User: The target is a DUF3088 domain-containing protein from Burkholderiales.

Target sequence: MSQATLFLLKPGFTDAAQPGKTFFCPSCVYVEGLLGTYPQLLEQLQVVRVDFPRPRAAIIALAGAENQSAPLLVLDAISHSAHVTGEYEGRSLIDGKDAIAAYLAEQYGIDLSH

Starting binder: DSFADEIEIAIELLRRTGNPDKIREYVIAIIKEILRANEDADAEEAEELIEEIIAILEKFGFSEEEFEEILRAAAESA

Computed backbone of the complex, before any changes:
């Protein structure tokens, strides 16, 4: 069945430019906070958590190699929402925490970002 | 194995679309990205990742001839 897919980075990743440290993605943590605050979203979205290094294989499958940034919401069809940021093979893409939060408020009925 | 899990999820997502050509196109694309990322020094790493992909394709019913065609297609543009 068709369902929107939300891609997020797993926390605790490393970066060779900064050895000896682990990181989280701030924008992904923001969206994780939305899932925790509005847990009904977990029943409506397919959430896929991926590792930081590229290639981000699961993202590429639905959004293409040029659209691997996370967080990313990939729709199952074309949407005419003003919050859509891109498109790949018949799917609208919503890239980034602000666009995702706005889209979820518009279409999934969670509260607006203040 | 986090990479193998991610590939498996990707193939499951694509299989649900009902278009098997998308899985072939995707696997070719991902192998090209692996080869590009490892073109200098990491041939062993690339081989390990590609072997994981082949094992997953076998799980989804791809034949050895289909593997070879996919690998050939990925190598032609690399």
């Amino acid at each position: 069945m068709s369902q929107a897919t939300l891609f997020l980075l797993k926390p605790g990743f490393t970066d060779a430019a900064q050895p000896g440290k682990t990181f989280f993605c701030p924008s992904c943590v923001y969206v994780e906070g939305l899932l925790g605050t509005y847990p009904q979203l977990l029943e409506q979205l397919q959430v896929v958590r991926v590792d930081f290094p590229r290639p981000r294989a699961a993202i590429i499958a639905l959004a293409g190699a040029e659209n691997q940034s996370a967080p990313l919401l990939v729709l199952d069809a074309i949407s005419h929402s003003a919050h859509v940021t891109g498109e790949y093979e018949g799917r609208s893409l919503i890239d980034g925490k602000d666009a995702i939060a706005a889209y979820l408020a518009e279409q999934y009925g969670i509260d607006l970002s203040h | 194995d986090s990479f193998a899990d991610e590939i498996e999820i990707a193939i499951e997502l694509l299989r649900r679309t009902g278009n098997p050509d998308k899985i072939r196109e995707y696997v070719i694309a991902i192998i090209k990205e692996i080869l590009r990322a490892n073109e200098d020094a990491d041939a062993e790493e690339a081989e390990e990742l590609i072997e994981e992909i082949i094992a997953i394709l076998e799980k989804f019913g791809f034949s050895e001839e289909e593997f070879e065609e996919i690998l050939r297609a990925a190598a032609e543009s690399a």

Every structure and binding outcome discussed here is a computational prediction, not a measurement.

How does the binder fare in the first round, with Y26→F + A37→Q + D40→K?

Model: It is predicted to bind better and becomes the baseline. Without the tyrosine hydroxyl, F26 loses a hydrogen bond to the target's A57 backbone but still rests against A57, I60 and A61. Q37 reaches farther than alanine and hydrogen-bonds to the backbone of target R54, while binder position 40 makes no lasting contact. No single substitution can take the credit.

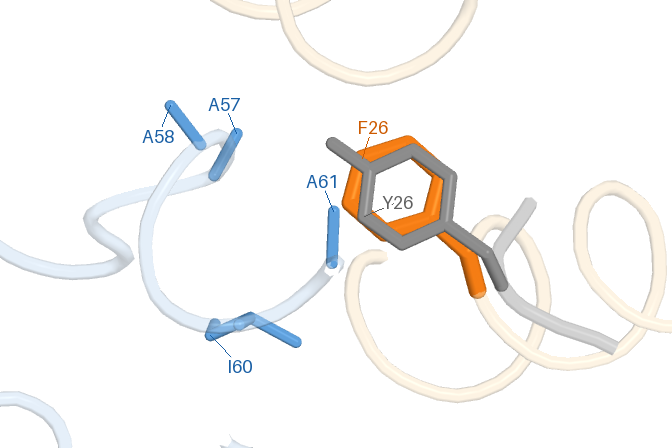
Y26→F beside target A57, I60 and A61, with the old side chain gray, the new one orange and target residues blue. The close-ups each come from a single predicted structure, whose polar contacts are dashed; the discussion ignores those that don't recur across predictions.

User: What about E6→F + A10→P + L14→F?

Model: These are predicted to impair binding severely, and the binder cannot be placed reliably. The original residues cover target A57, A58 and A61, with E6 also making backbone hydrogen bonds. Proline may disrupt the binder's first helix, and the rings may crowd this patch.

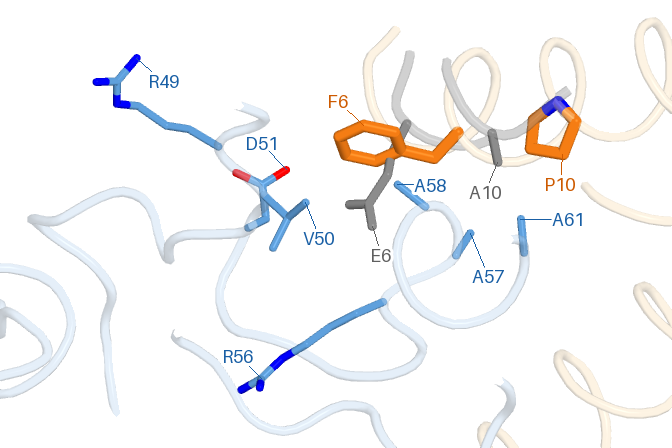
E6→F + A10→P near target D51, A57 and A58.

User: And L14→M + F26→Y?

Model: This variant is far inferior by the score. In the baseline, L14 and F26 both lie against target A61. Methionine is more flexible and tyrosine more polar, but with no dependable model of the complex, the cause remains unclear.

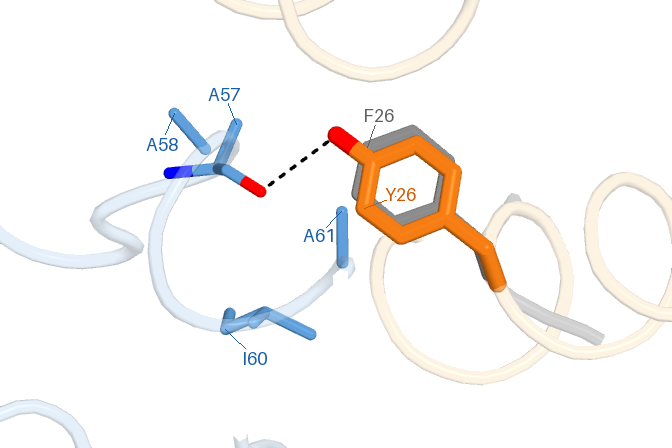
F26→Y beside target A57, I60 and A61.

User: What does L13→Y + Q37→N do?

Model: It is predicted to bind worse, with an uncertain docking position. Tyrosine may be too bulky where L13 meets target L62, and the shorter asparagine may fall short of the target's R54 backbone.

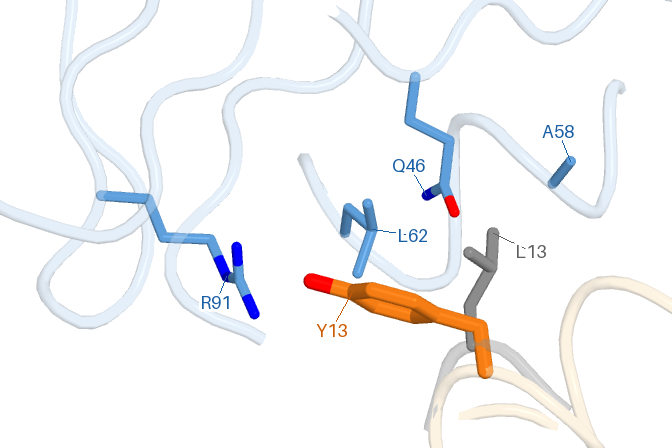
L13→Y, overlaid on the earlier design's pose, near target Q46, A58 and L62.

User: How does S2→E + R16→Y compare?

Model: A weaker binder is expected, and its placement is unresolved. S2 and R16 hydrogen-bond to target D51 and Q46, respectively, in the baseline. Glutamate could repel that aspartate, and tyrosine may not reproduce arginine's bond.

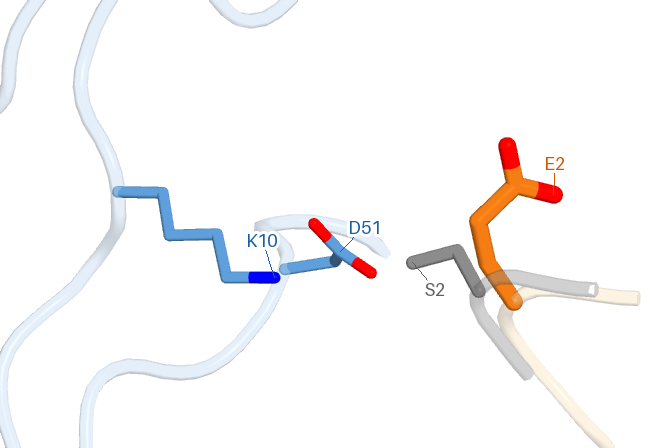
S2→E near target K10 and D51.

User: What happens with S2→A + E6→L + F26→N?

Model: The design is predicted to bind much worse, and no trustworthy complex emerges. Alanine and leucine cannot make the side-chain hydrogen bonds of S2 and E6, while polar asparagine seems a poor replacement for F26 against the target's nonpolar A57, I60 and A61.

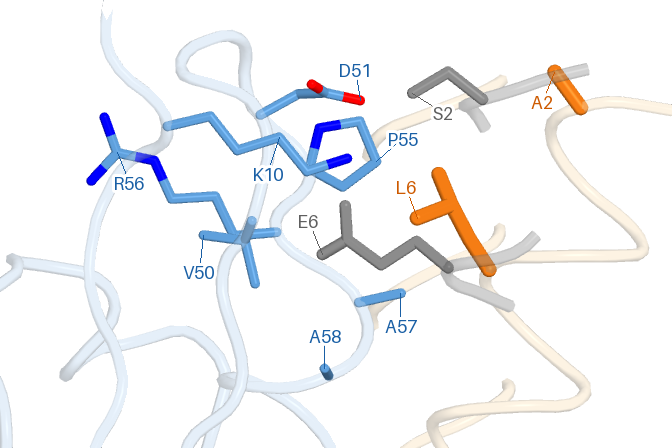
S2→A + E6→L near target D51, A57 and A58.

User: And the round with T17→I + G18→W?

Model: It is inferior by the score, with no reliable docking. T17 only grazes target R91 and G18 has no steady partner, so contacts explain little. Replacing a loop glycine with tryptophan might strain the turn between the binder's helices.

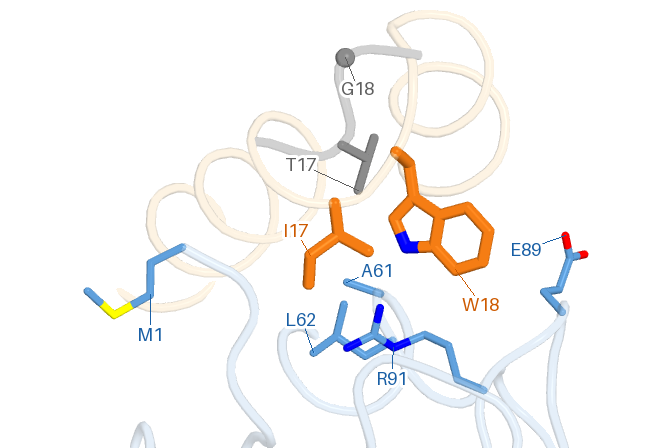
T17→I + G18→W near target L62, E89 and R91.

User: What comes of S2→Y + A10→V + K22→Y?

Model: This is expected to be a much weaker binder, of uncertain orientation. It gives up K22's salt bridge with target E89 and the serine that bonds to target D51. Branched valine may also fit poorly where A10 meets target A57.

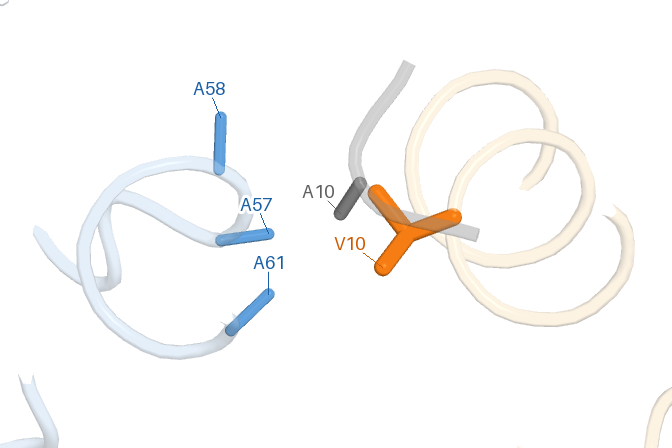
A10→V beside target A57, A58 and A61.

User: How about F26→A + A29→Y?

Model: The pair is predicted to impair binding. A26 loses the ring's contacts with target A57, I60 and A61, and binder S2 loses its bond to target D51. Y29 does more than the alanine it replaces, lying against target I60 and A65 and bonding to the latter's backbone, but apparently this does not compensate.

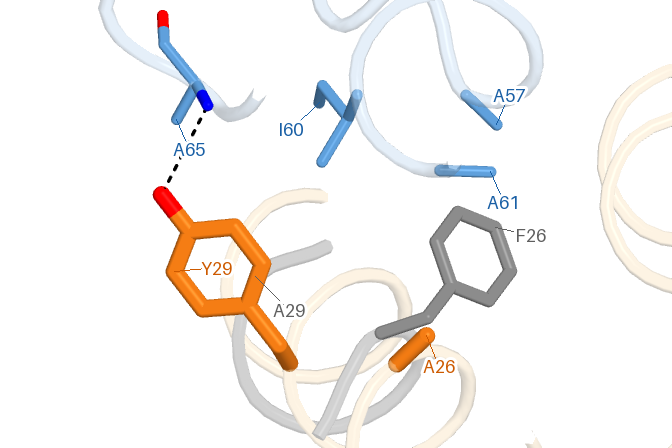
F26→A + A29→Y near target A57, I60, A61 and A65.

User: What is the result for S2→K + R16→W + Q37→M?

Model: It is about level by the score, so the baseline stays. Hydrogen bonds to target D51, Q46 and R54 disappear. Instead, K2 leans on target D51, W16 brushes target M1 and Q46, and M37 lies along target R54 and P55, perhaps offsetting those losses.

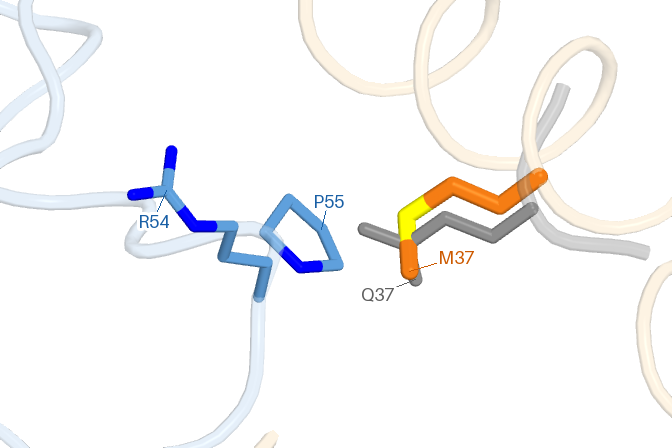
Q37→M beside target R54 and P55.

User: And A10→V + L13→H + I34→A?

Model: This variant is predicted to bind far worse and has no dependable placement. The original residues make nonpolar contacts with target A57, L62 and P55, respectively. Added bulk at binder position 10, polarity at 13 or a cavity at 34 could each be responsible.

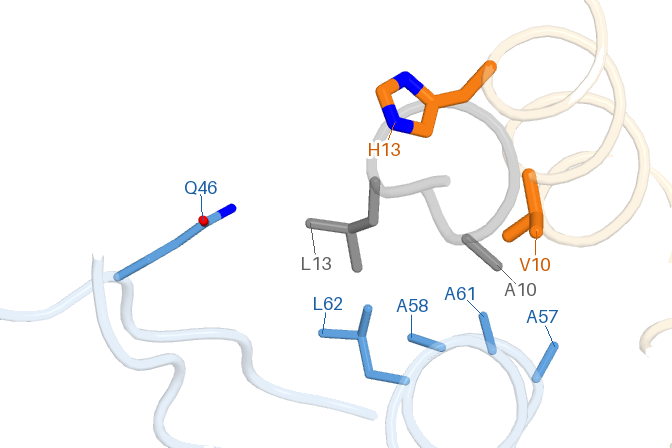
A10→V + L13→H near target A57, A58 and L62.

User: What does D1→S + T17→K give?

Model: It is predicted to improve binding greatly, and both substitutions enter the baseline. Where threonine only grazes target R91, K17 forms a salt bridge with target D76, hydrogen-bonds to target T5 and the Q3 backbone, and lies against target L62, which binder L13 no longer touches. Lysine's long nonpolar stem and charged tip suit this mixed site. Binder position 1 has no steady contact either way, so K17 is the likelier cause, though it is not tested alone.

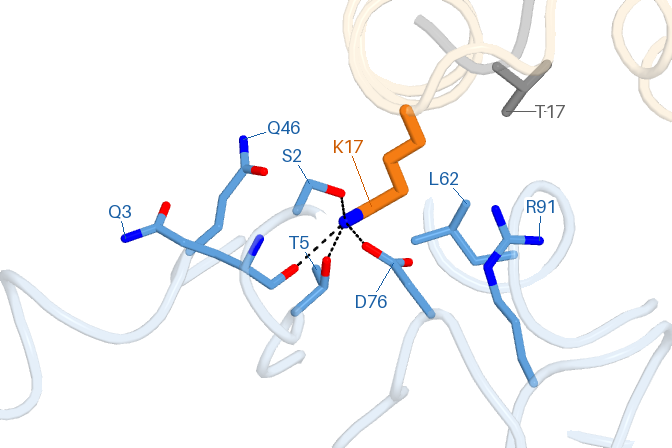
T17→K among target Q3, T5, L62 and D76.

User: How does A4→G + E6→D + A43→P fare?

Model: It is inferior by the score to the new baseline. The shorter D6 still bonds to target A57 but loses target V50, R56 and A58, and binder K17 loses its bond to target T5. Binder positions 4 and 43 have no steady target contact, though glycine and proline could destabilize their helices.

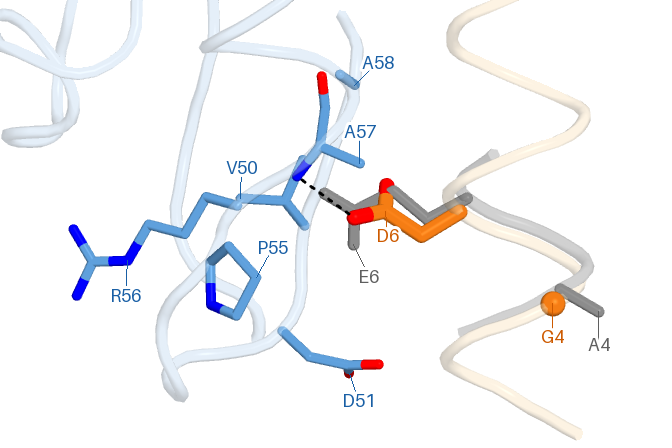
A4→G + E6→D with target V50, R56, A57 and A58.

User: What about S2→E + E6→S?

Model: Predicted binding is essentially unchanged, and neither is kept. E2 trades a hydrogen bond to target D51 for a like-charge approach. S6 only skims target A57, losing E6's backbone bonds but also removing a negative charge near target D51. These effects may cancel.

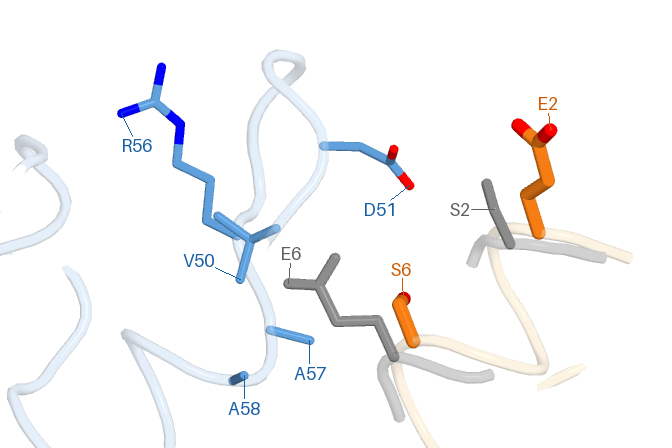
S2→E + E6→S near target D51, A57 and A58.

User: And I9→Q + F26→L?

Model: The design is expected to bind about as well, and the baseline stands. Q9 sits more fully against target V48 and A58 than isoleucine does. L26 keeps target I60 and A61 but loses A57, which binder A10 now touches, while binder E6 loses its backbone bonds. A smaller hydrophobic residue at 26 seems tolerable in this combination.

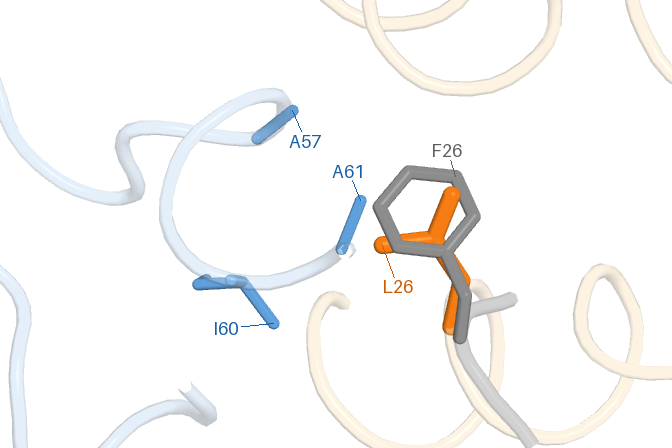
F26→L beside target A57, I60 and A61.

User: What follows from S2→A + E6→K?

Model: The result is comparable by the score and is not carried forward. A2 cannot hydrogen-bond to target D51, but K6 forms a salt bridge with it, giving up glutamate's bonds to the target's A57 and A58 backbone. This looks like an even trade.

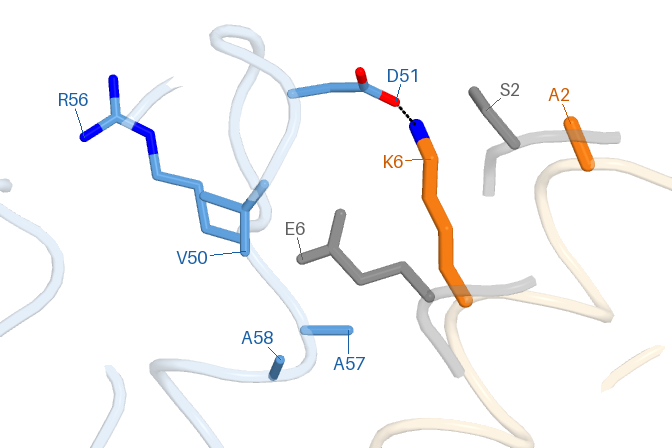
S2→A + E6→K near target D51, A57 and A58.

User: How does the round with E6→N + N19→E turn out?

Model: It is superior by the score and becomes the baseline. Neutral N6 gives up glutamate's backbone bonds and hydrogen-bonds to target D51 in place of binder S2, removing a like-charge pairing. E19 turns a hydrogen bond with target R91 into a salt bridge. Binder A10 and L13 also regain target A57 and L62. Better charge matching at either site could explain the gain.

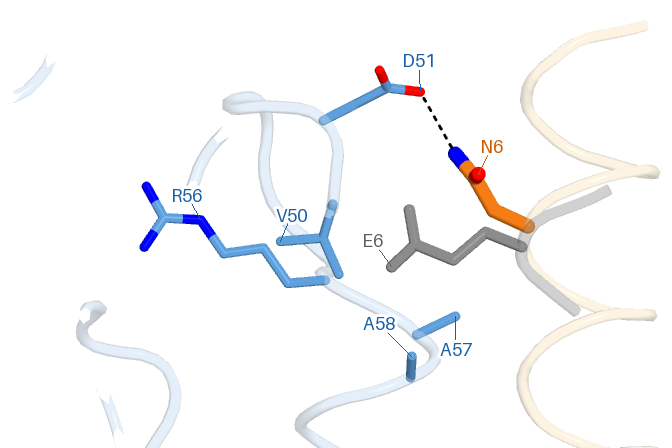
E6→N near target D51, A57 and A58.

User: What about L13→W + E33→L?

Model: A far weaker binder is expected, and its position on the target is unreliable. L13 fits against target F7 and L62, where tryptophan may be too large. E33 lies against target P55 and A65, and the effect of replacing it cannot be separated out.

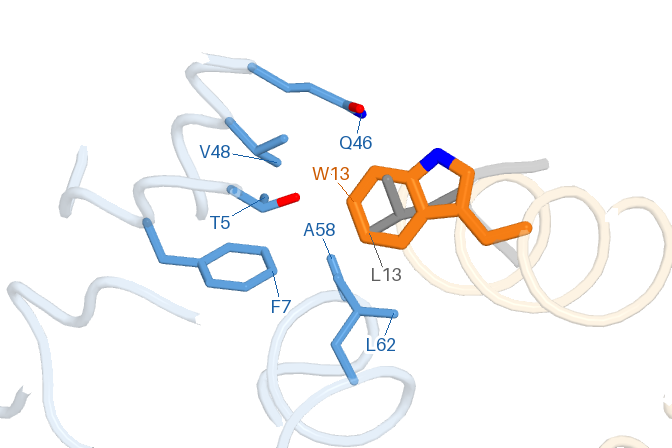
L13→W near target F7, V48 and L62.

User: And R16→T + F26→Y + Q37→E?

Model: Together they are predicted to impair binding sharply. T16 loses a light touch on target Q46, E37 loses glutamine's bond to the target's R54 backbone, and binder A10 leaves target A57. Y26 restores the bond to that alanine's backbone, and binder S2 bonds to target D51 again. Burying a hydroxyl may carry a cost, but the contacts do not explain so large a drop.

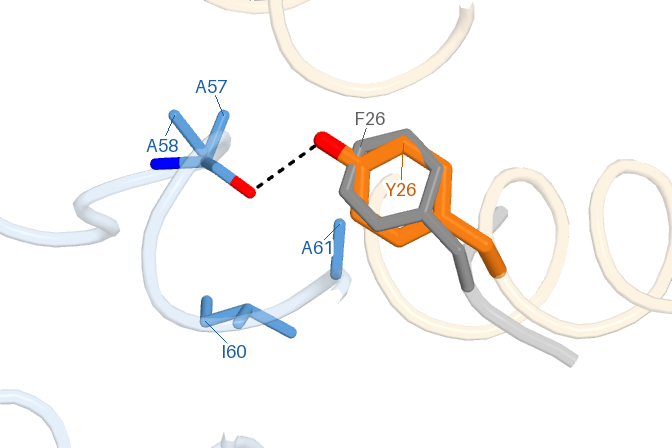
F26→Y beside target A57, A58, I60 and A61.

User: Which design is best overall?

Model: The best carries D1→S + E6→N + T17→K + N19→E + Y26→F + A37→Q + D40→K. It is predicted to bind far better than the starting binder, with a confidently modelled interface.

Final sequence: SSFADNIEIAIELLRRKGEPDKIREFVIAIIKEILRQNEKADAEEAEELIEEIIAILEKFGFSEEEFEEILRAAAESA

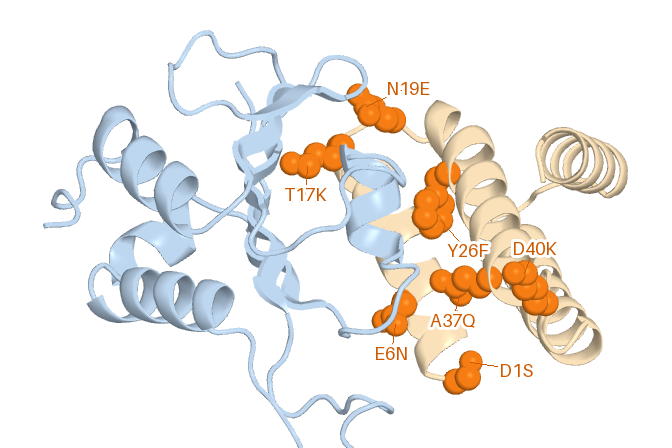
The final complex, with the target pale blue, the binder pale orange and side chains that differ from the start as orange spheres.

User: What does this target want from a binder?

Model: The predictions favor a closely fitted nonpolar center, supplied by the binder's first two helices. Binder A10, L14, F26 and I30 cover the target's P55, A57, I60 and A61, while binder L13 meets target F7 and L62. Position 10 appears to suit a small side chain, 13 and 14 leucine, and 26 phenylalanine or possibly leucine.

Around that center, they favor matched polar partners: lysine at binder position 17 for target Q3, T5 and D76, glutamate at 19 for target R91, lysine at 22 for target E89, and glutamine at 37 for the target's R54 backbone. Binder positions 2 and 6, near target D51, accept several combinations, with serine and asparagine in the best design.

The predictions disfavor designs with aromatic rings at binder position 13, valine at 10, tyrosine, asparagine or alanine at 26, or new proline or glycine in the helices. Because every round combines substitutions, these preferences are inferences from patterns across the variants.